# Mutations in an antibody Fv directed at FlbD

The site on the bacterial flagellar protein FlbD poses a mixed chemical problem. Its strands, loops and a stretch of helix place hydrophobic side chains beside glutamates, histidines and an arginine. A binder has to cover the nonpolar surface while compensating any polar groups that it takes out of water.

Target sequence: MVELTRIDGTRFYLNSDLIEVIEANHDTHITLTNGHRYICSEPPEVIVERIAEFRRKSTGFVVRRAS

Starting antibody Fv: VH: EVQLVESGGGLVQPGGSLRLSCAASGFTISKYMMNWVRQAPGKGLEWVGEISSPDGRITTHYAESVKGRFTISRDDSKNSLYLQMNSLKTEDTAVYYCARLGIILDMKKGKIDDGSPWGQGTTVTVSS VL: DIVMTQTPLSLSVTPGQPASISCKSSQSLVSGLGTNYLNWVLQKPGQSPQRLIYEASKRASGVPDRFSGSGSGTDFTLKISRVEAEDVGVYYCMQNYGFPTFGQGTKLEIK

Structure prediction before any mutation:
Amino acid sequence: MVELTRIDGTRFYLNSDLIEVIEANHDTHITLTNGHRYICSEPPEVIVERIAEFRRKSTGFVVRRAS
Amino acid sequence: EVQLVESGGGLVQPGGSLRLSCAASGFTISKYMMNWVRQAPGKGLEWVGEISSPDGRITTHYAESVKGRFTISRDDSKNSLYLQMNSLKTEDTAVYYCARLGIILDMKKGKIDDGSPWGQGTTVTVSS
Amino acid sequence: DIVMTQTPLSLSVTPGQPASISCKSSQSLVSGLGTNYLNWVLQKPGQSPQRLIYEASKRASGVPDRFSGSGSGTDFTLKISRVEAEDVGVYYCMQNYGFPTFGQGTKLEIK
Repeated sequence: MVELTRIDGTRFYLNSDLIEVIEANHDTHITLTNGHRYICSEPPEVIVERIAEFRRKSTGFVVRRAS
Repeated sequence: EVQLVESGGGLVQPGGSLRLSCAASGFTISKYMMNWVRQAPGKGLEWVGEISSPDGRITTHYAESVKGRFTISRDDSKNSLYLQMNSLKTEDTAVYYCARLGIILDMKKGKIDDGSPWGQGTTVTVSS
Repeated sequence: DIVMTQTPLSLSVTPGQPASISCKSSQSLVSGLGTNYLNWVLQKPGQSPQRLIYEASKRASGVPDRFSGSGSGTDFTLKISRVEAEDVGVYYCMQNYGFPTFGQGTKLEIK
């Protein structure tokens, strides 16, 4: 899960496993695998970091020999 | 292969109308923000407008110089983008490009697509 | 609209020599998290524009490492460490912090 902010400042959640495309422009456009598109104010690097942080907390394990 | 091809340019009198087309291949245009950009003879690039469909609703934005006169639309079944130009002025004379300007993070492929495809352009001449 | 101002408007460069192009924006292009929404685009003679640099300093795929971008906020620079004949064309800065706007262009020629 990733929490994001609409242009009007309201918050919403997306299932980060369903994110197919993140388009960086003056706003960030997110396309899900089902074709639904969302606009958020977070830049792509923030979204990627929030996804990575959620995955670290959810898995509890790190593959030590994988690079 | 990603490709954009513009068509529909020509000579038109001031006050006239013209409709430009942009056919896309190699990607599905409804998944991205699409843009029209123009270049007057011997001049620089000028953004004309954009179209996207967040939450399935068509959203468009325009440069002030064309607002109220130009309309961007899309036909997803033909994977095509359109620019309807009305009330044309001599200062609208330009080569018109369609383009995808954003940086794409493809989360399924784990790739960054920074290519920014542009078409070859179609020429519009507004002259008496 | 965010106004983009390029200097110089033209350059004549001996092959192998460096070139530098400045771009200034009428307002900051940096996000709250440090991302600069500044691109450099090259239009070679008779061709459509192509991206060179995004996020002020990141080279697009296939762009030679002799091209580098720098700067933040309102002041940005494109550098070519060693100009080659294939580098001729018009260079534009473009911001996408808001609705896109372009600088006037800098024409690069080989002397």

All structures and outcomes here are computed predictions, and none has been checked by experiment. Binder residues carry the prefix H: for the heavy chain or L: for the light chain, and unprefixed residues belong to the target. Numbering runs sequentially along each chain and follows no antibody scheme. Each step applies one mutation to the best design so far and is compared with that design.

## Step 1. L: asparagine 96 to aspartate

Owing to the mutation of L: asparagine 96 to aspartate, the complex is predicted to weaken greatly, and the starting design stays. L:Asn96, in CDR-L3, shares a backbone hydrogen bond with target His26, whereas the mutant cannot be placed reliably on the target. Aspartate has the same backbone and nearly the same shape, so its negative charge or the loss of the side-chain amide is the likely cause.

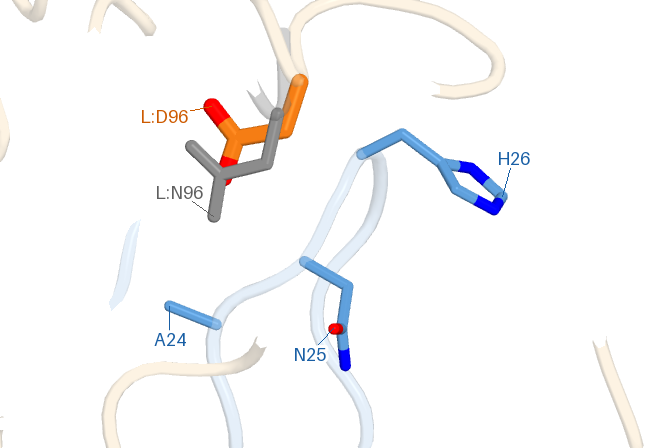
L: asparagine 96 to aspartate, with the old side chain in gray, the new one in orange and target Ala24, Asn25 and His26 in blue. Here and below, any dashes link polar atoms that lie close in one sampled model; the text counts only contacts that most of the models share.

## Step 2. H: serine 53 to threonine

For H: serine 53 to threonine, the prediction is better binding, and the mutation is carried forward. H:Ser53, in CDR-H2, only grazes target Arg37, while H:Thr53 makes a backbone hydrogen bond to it. H:Met33 also gains packing against target Glu23. Threonine's branched side chain restricts the backbone and may settle the loop in a shape suited to that bond.

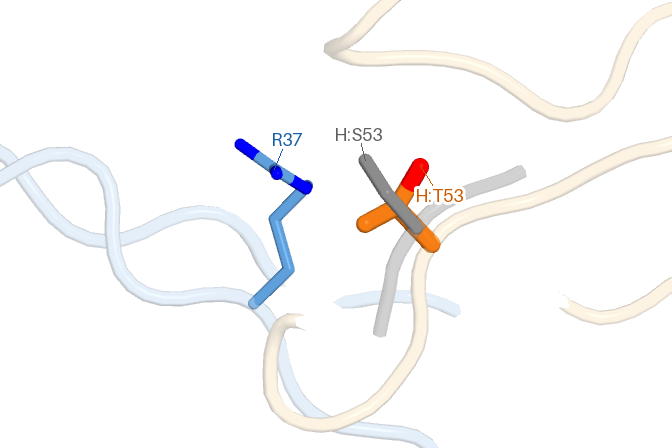
H: serine 53 to threonine, beside target Arg37.

## Step 3. H: leucine 105 to isoleucine

Against the best design so far, H: leucine 105 to isoleucine is modelled as equivalent and is not kept. Both isomers at this CDR-H3 position pair their backbone with that of target Ile22 and rest against Pro44. Moving the branch point appears to matter little while the hydrophobic volume is preserved.

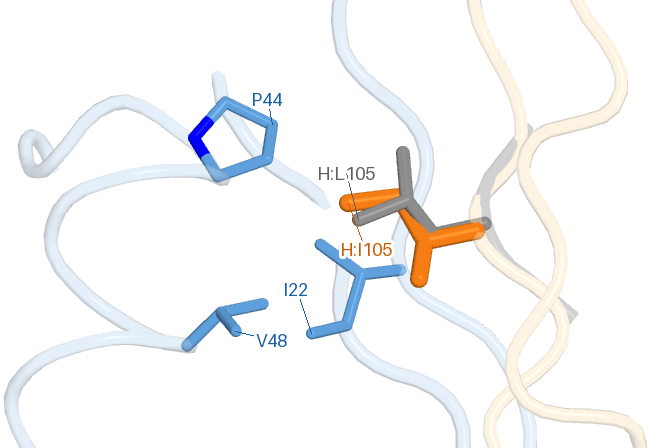
H: leucine 105 to isoleucine, with target Ile22, Pro44 and Val48.

## Step 4. L: tyrosine 37 to tryptophan

With L: tyrosine 37 changed to tryptophan, the complex is predicted to hold about as before, so tyrosine stays. L:Tyr37, in CDR-L1, makes marginal contact with target Asn25 and Pro43. The larger indole packs against both and against Ala24, yet the added contact brings no computed benefit.

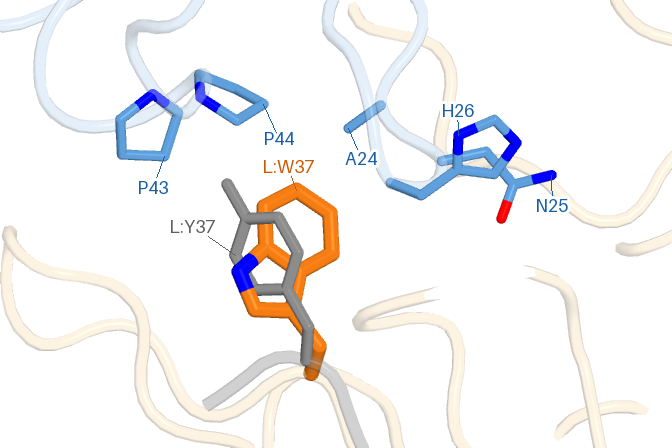
L: tyrosine 37 to tryptophan, with target Ala24, Asn25, His26, Pro43 and Pro44.

## Step 5. H: glycine 102 to lysine

The computed call on H: glycine 102 to lysine is far worse, and the mutation is dropped. H:Gly102, in CDR-H3, lightly touches target Glu23, Ala24 and Asn25, and with lysine no dependable bound structure emerges. Although a glutamate is nearby, there is probably no room for a long side chain, or the loop needs glycine's conformational freedom.

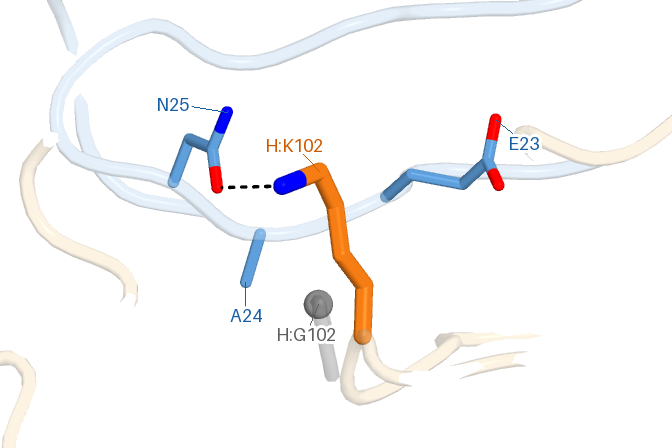
H: glycine 102 to lysine, with target Glu23, Ala24 and Asn25.

## Step 6. H: isoleucine 104 to proline

Relative to the best design so far, H: isoleucine 104 to proline is predicted to bind far worse and is discarded. H:Ile104 lies against target Glu23, and its CDR-H3 neighbours H:Ile103 and H:Leu105 pair with the target backbone at Ala24 and Ile22. The proline variant has no trustworthy placement. Proline lacks an amide hydrogen and constrains the chain, which plausibly disrupts this strand-like pairing.

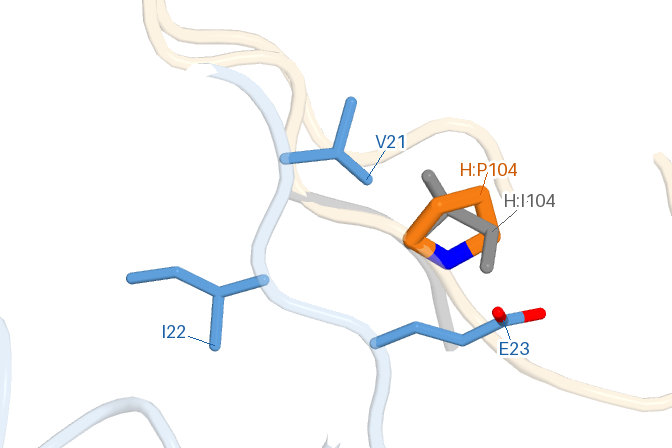
H: isoleucine 104 to proline, with target Val21, Ile22 and Glu23.

## Step 7. H: methionine 107 to leucine

Changing H: methionine 107 to leucine weakens the modelled complex, so methionine remains. In CDR-H3, H:Met107 packs against target Ile19, Glu20 and Ile22 and bonds to Glu20 backbone to backbone. Leucine keeps the bond and the isoleucine contacts but loses the packing on Glu20. The longer, unbranched methionine seems to follow this surface more closely.

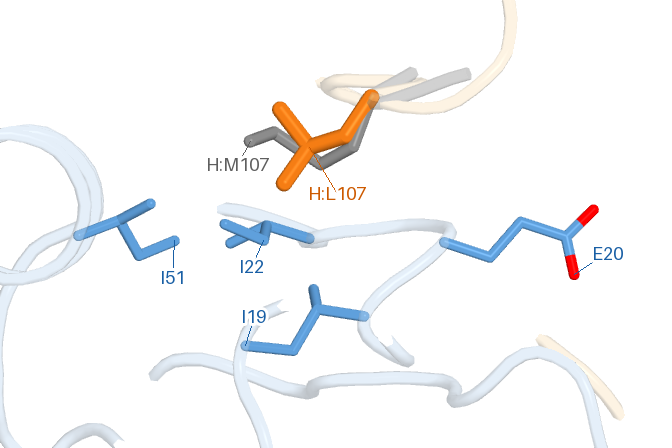
H: methionine 107 to leucine, with target Ile19, Glu20, Ile22 and Ile51.

## Step 8. H: proline 54 to glycine

For H: proline 54 to glycine, the computed verdict is better, and this variant becomes the best design so far. H:Pro54, in CDR-H2, rests on target Ile39, whereas glycine only brushes Arg37 and Ile39. The adjacent H:Asp55 gains a hydrogen bond to the Ile39 backbone, while H:Met33 loses its packing against Glu23 and His29. A more flexible loop may let the aspartate reach its partner, a gain that apparently outweighs the lost packing.

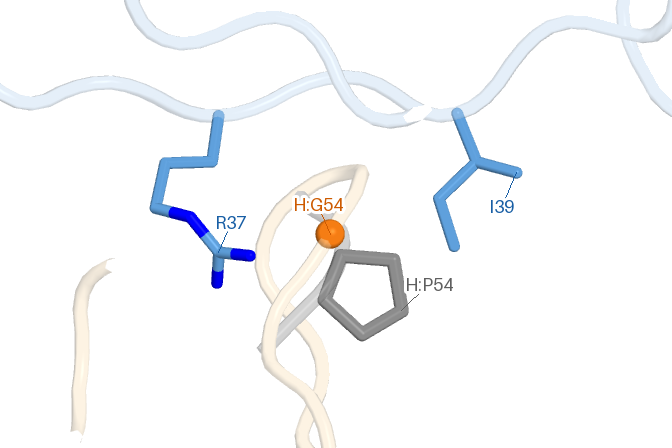
H: proline 54 to glycine, with target Arg37 and Ile39.

## Step 9. H: glycine 56 to glutamine

Compared with the best design so far, H: glycine 56 to glutamine is modelled as far worse and is set aside. H:Gly56 has only slight contact with target Arg37, and glutamine finds no lasting partner. H:Lys31, H:Thr53 and H:Asp55 all lose their backbone hydrogen bonds to Arg37, although H:Met33 regains packing against His29. Glycine probably permits a CDR-H2 turn that supports this network.

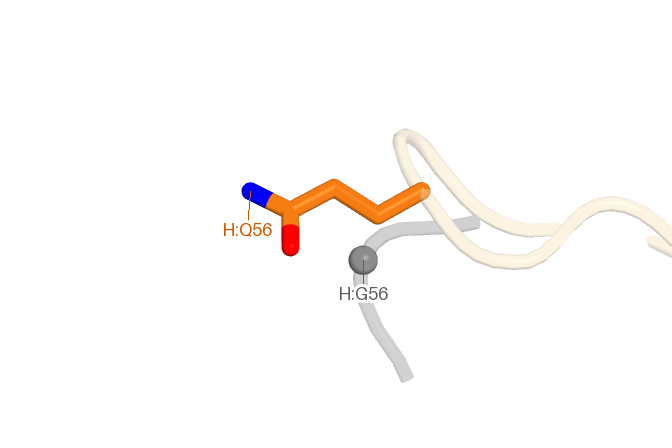
H: glycine 56 to glutamine, with no target residue near enough to be drawn.

## Step 10. H: lysine 108 to methionine

After H: lysine 108 is mutated to methionine, the predicted strength of the complex is about the same, and lysine is retained. H:Lys108, in CDR-H3, hydrogen-bonds to the backbone of target Asp17 and lies against Glu20. Methionine gives up the bond and packs against Glu20 and Thr33, which looks like an even trade of polar for nonpolar contact.

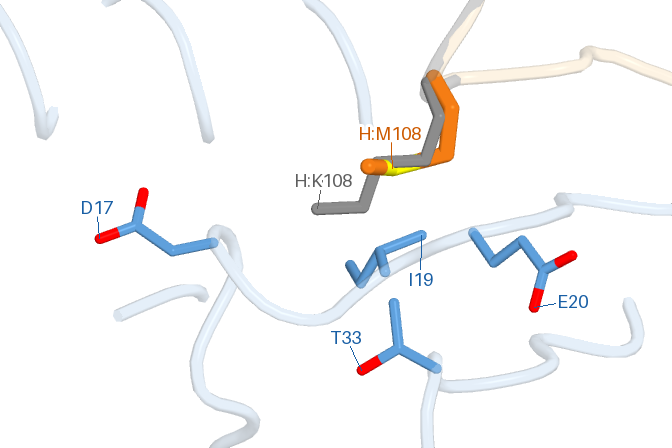
H: lysine 108 to methionine, with target Asp17, Ile19, Glu20 and Thr33.

## Step 11. L: serine 31 to lysine

The call on L: serine 31 to lysine is better predicted binding, and the mutation is carried forward. L:Ser31, in CDR-L1, scarcely reaches target Pro43 and Glu45. The longer lysine forms a hydrogen bond to the backbone of His26. Its positive charge may also suit a region that includes the acidic Glu45, although no salt bridge is modelled there.

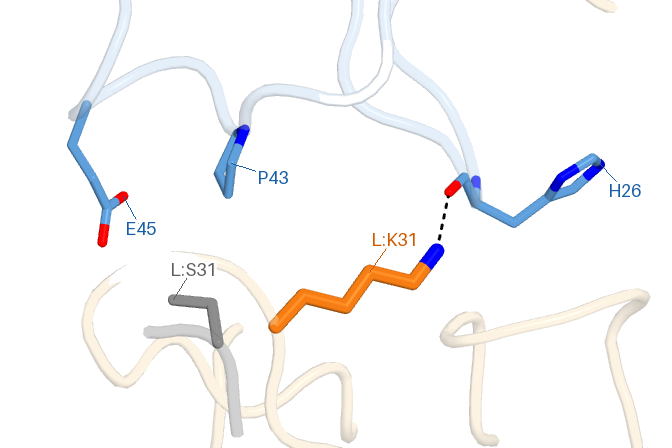
L: serine 31 to lysine, with target His26, Pro43 and Glu45.

## Step 12. L: leucine 33 to asparagine

Set against the best design so far, L: leucine 33 to asparagine is computed to be equivalent and is not adopted. L:Leu33, in CDR-L1, packs against target Val46, and asparagine does the same. A polar residue of similar size serves equally, which suggests a partly exposed contact.

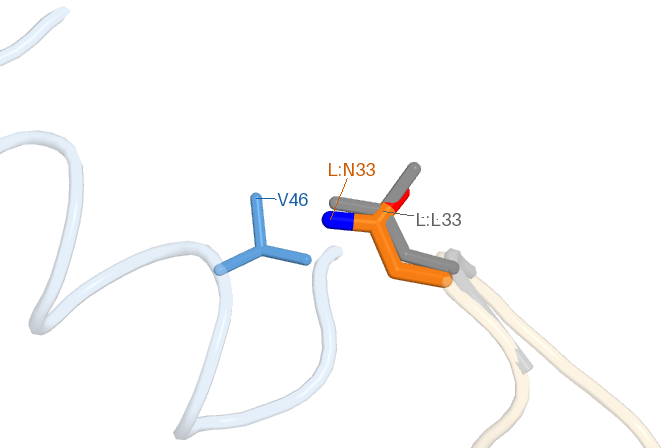
L: leucine 33 to asparagine, beside target Val46.

## Step 13. L: leucine 33 to methionine

With L: leucine 33 mutated to methionine, the complex is expected to hold much as before, and leucine stays. Methionine preserves the contact with Val46 on the target helix. Its extra reach and flexibility add no steady interaction, consistent with a tolerant position.

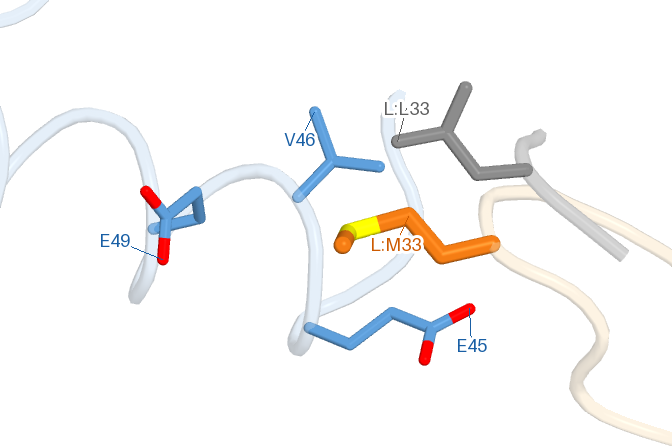
L: leucine 33 to methionine, with target Glu45, Val46 and Glu49.

## Step 14. L: glutamate 55 to glycine

For L: glutamate 55 to glycine, the prediction is no real difference, and the mutation is not kept. L:Glu55, in CDR-L2, sits near the like charge of target Glu45. Glycine removes that pairing and makes no stable contact of its own. The repulsion may be screened by water, or its relief may be offset by a looser loop.

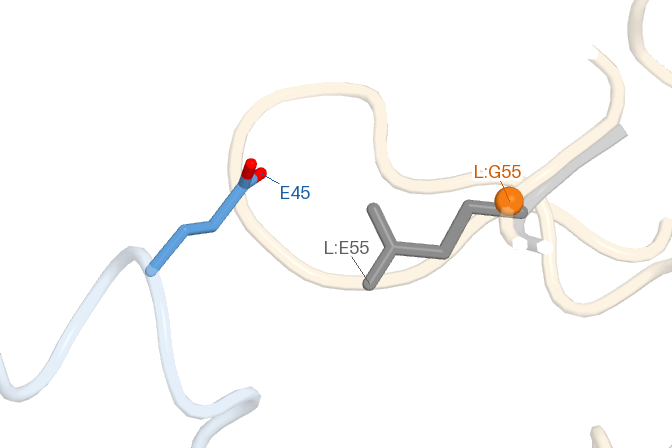
L: glutamate 55 to glycine, with target Glu45.

## Step 15. H: serine 30 to glutamate

Beside the best design so far, H: serine 30 to glutamate is modelled as about equal, so serine remains. Either residue at this CDR-H1 position only skims target Arg37, and glutamate forms no salt bridge with it. H:Ser52 loses its hydrogen bond and packing with His29. The contacts do not explain why that loss has no evident cost.

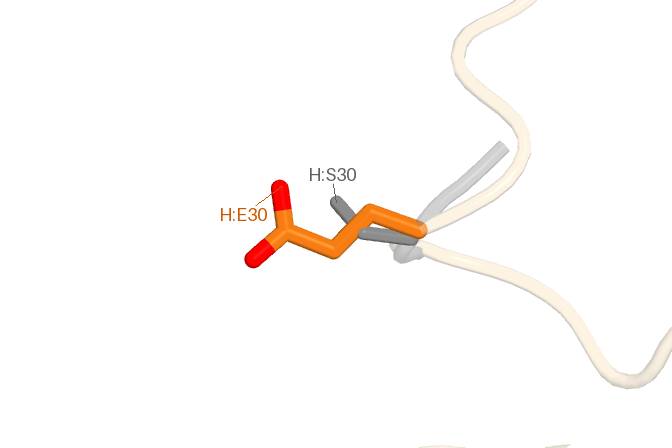
H: serine 30 to glutamate, with no target residue within drawing distance.

## Step 16. L: tyrosine 37 to phenylalanine

Mutating L: tyrosine 37 to phenylalanine leaves the predicted complex about as strong as before, and tyrosine is retained. In the current design L:Tyr37 packs against target Pro43, as does phenylalanine. The ring appears to supply the contact, with little help from the hydroxyl.

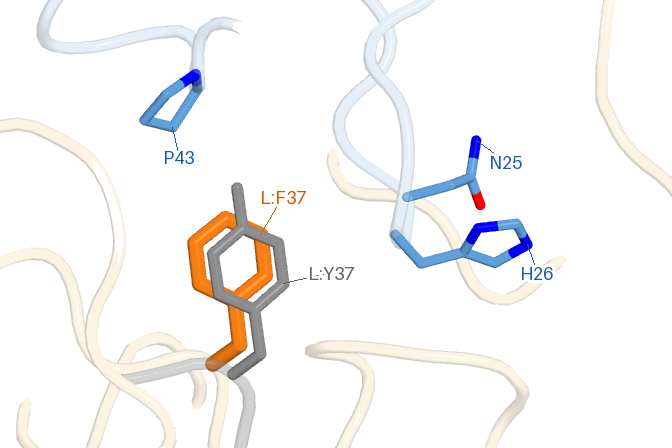
L: tyrosine 37 to phenylalanine, with target Asn25, His26 and Pro43.

## Step 17. H: methionine 33 to isoleucine

The computed verdict on H: methionine 33 to isoleucine is worse, and the mutation is dropped. H:Met33, in CDR-H1, makes a backbone hydrogen bond to target Glu23 and packs against Asn25 and His26. Isoleucine keeps the bond and the Asn25 contact but exchanges His26 for packing on Glu23 and His29. Elsewhere, L:Asn96 recovers its backbone bond with His26, which the best design so far lacks, and L:Leu33 leaves Val46. The shorter, branched residue may shift the binder's seating, and the new contacts apparently do not repay those lost.

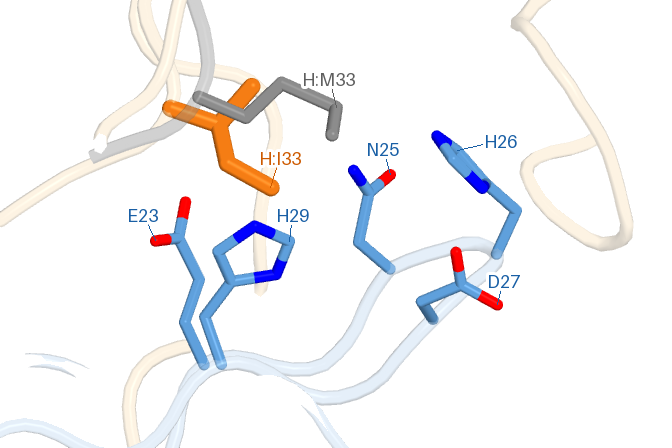
H: methionine 33 to isoleucine, with target Glu23, Asn25, His26, Asp27 and His29.

## Step 18. L: lysine 31 to glutamate

Against the best design so far, L: lysine 31 to glutamate is predicted to bind far worse, and lysine stays. The hydrogen bond from L:Lys31 to the backbone of target His26 disappears, and glutamate has no persistent contact. L:Asn96 regains its backbone bond with His26, but this does not compensate. Glutamate cannot donate a hydrogen bond to a carbonyl and may be repelled by nearby target acids, which fits the advantage of lysine over serine.

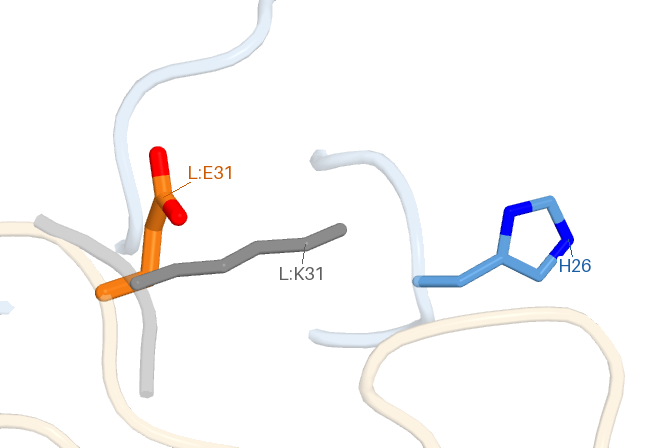
L: lysine 31 to glutamate, with target His26.

## The resulting design

The best design overall is that of step 11, combining H: serine 53 to threonine, H: proline 54 to glycine and L: serine 31 to lysine. Its predicted binding is far better than that of the start, and its interface is modelled with confidence.

Final sequence: VH: EVQLVESGGGLVQPGGSLRLSCAASGFTISKYMMNWVRQAPGKGLEWVGEISTGDGRITTHYAESVKGRFTISRDDSKNSLYLQMNSLKTEDTAVYYCARLGIILDMKKGKIDDGSPWGQGTTVTVSS VL: DIVMTQTPLSLSVTPGQPASISCKSSQSLVKGLGTNYLNWVLQKPGQSPQRLIYEASKRASGVPDRFSGSGSGTDFTLKISRVEAEDVGVYYCMQNYGFPTFGQGTKLEIK

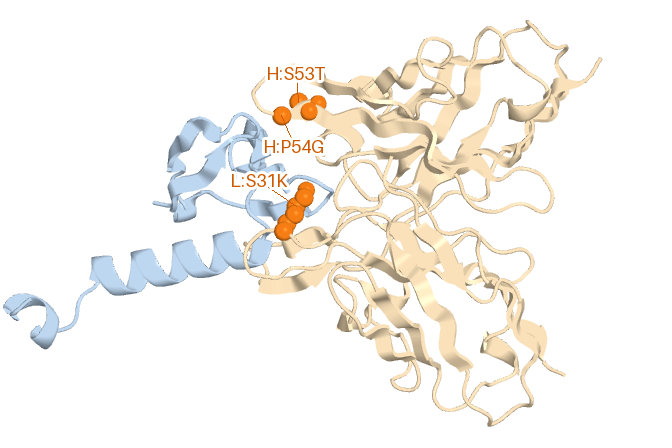
The whole final complex, with the target in pale blue, the binder in pale orange and the side chains that differ from the start as orange spheres.

## What the predictions favor

The predictions favor a binder that engages FlbD largely through backbone hydrogen bonds. In CDR-H3, H:Ile103, H:Leu105 and H:Met107 pair with target Ala24, Ile22 and Glu20. This segment does best with glycine at H:102 and without proline at H:104, and it accepts leucine or isoleucine at H:105. Flexible methionine is preferred to the branched replacement tried at H:107, and likewise at H:33, where it reaches target His26.

In CDR-H2, threonine at H:53 and glycines at H:54 and H:56 are favored, apparently because they position the loop for hydrogen bonds to target Arg37 and Ile39. At L:31 the preference is for a long, positive donor that reaches the backbone of His26, a target residue also contacted by H:Glu50 and L:Phe99.

The substitutions tried at L:33, L:37, L:55, H:30 and H:108 make little predicted difference, even when they add packing or remove a like charge. The changes to avoid are negative charge at L:31 or L:96, long side chains in place of H:Gly56 or H:Gly102, and proline within the paired stretch of CDR-H3.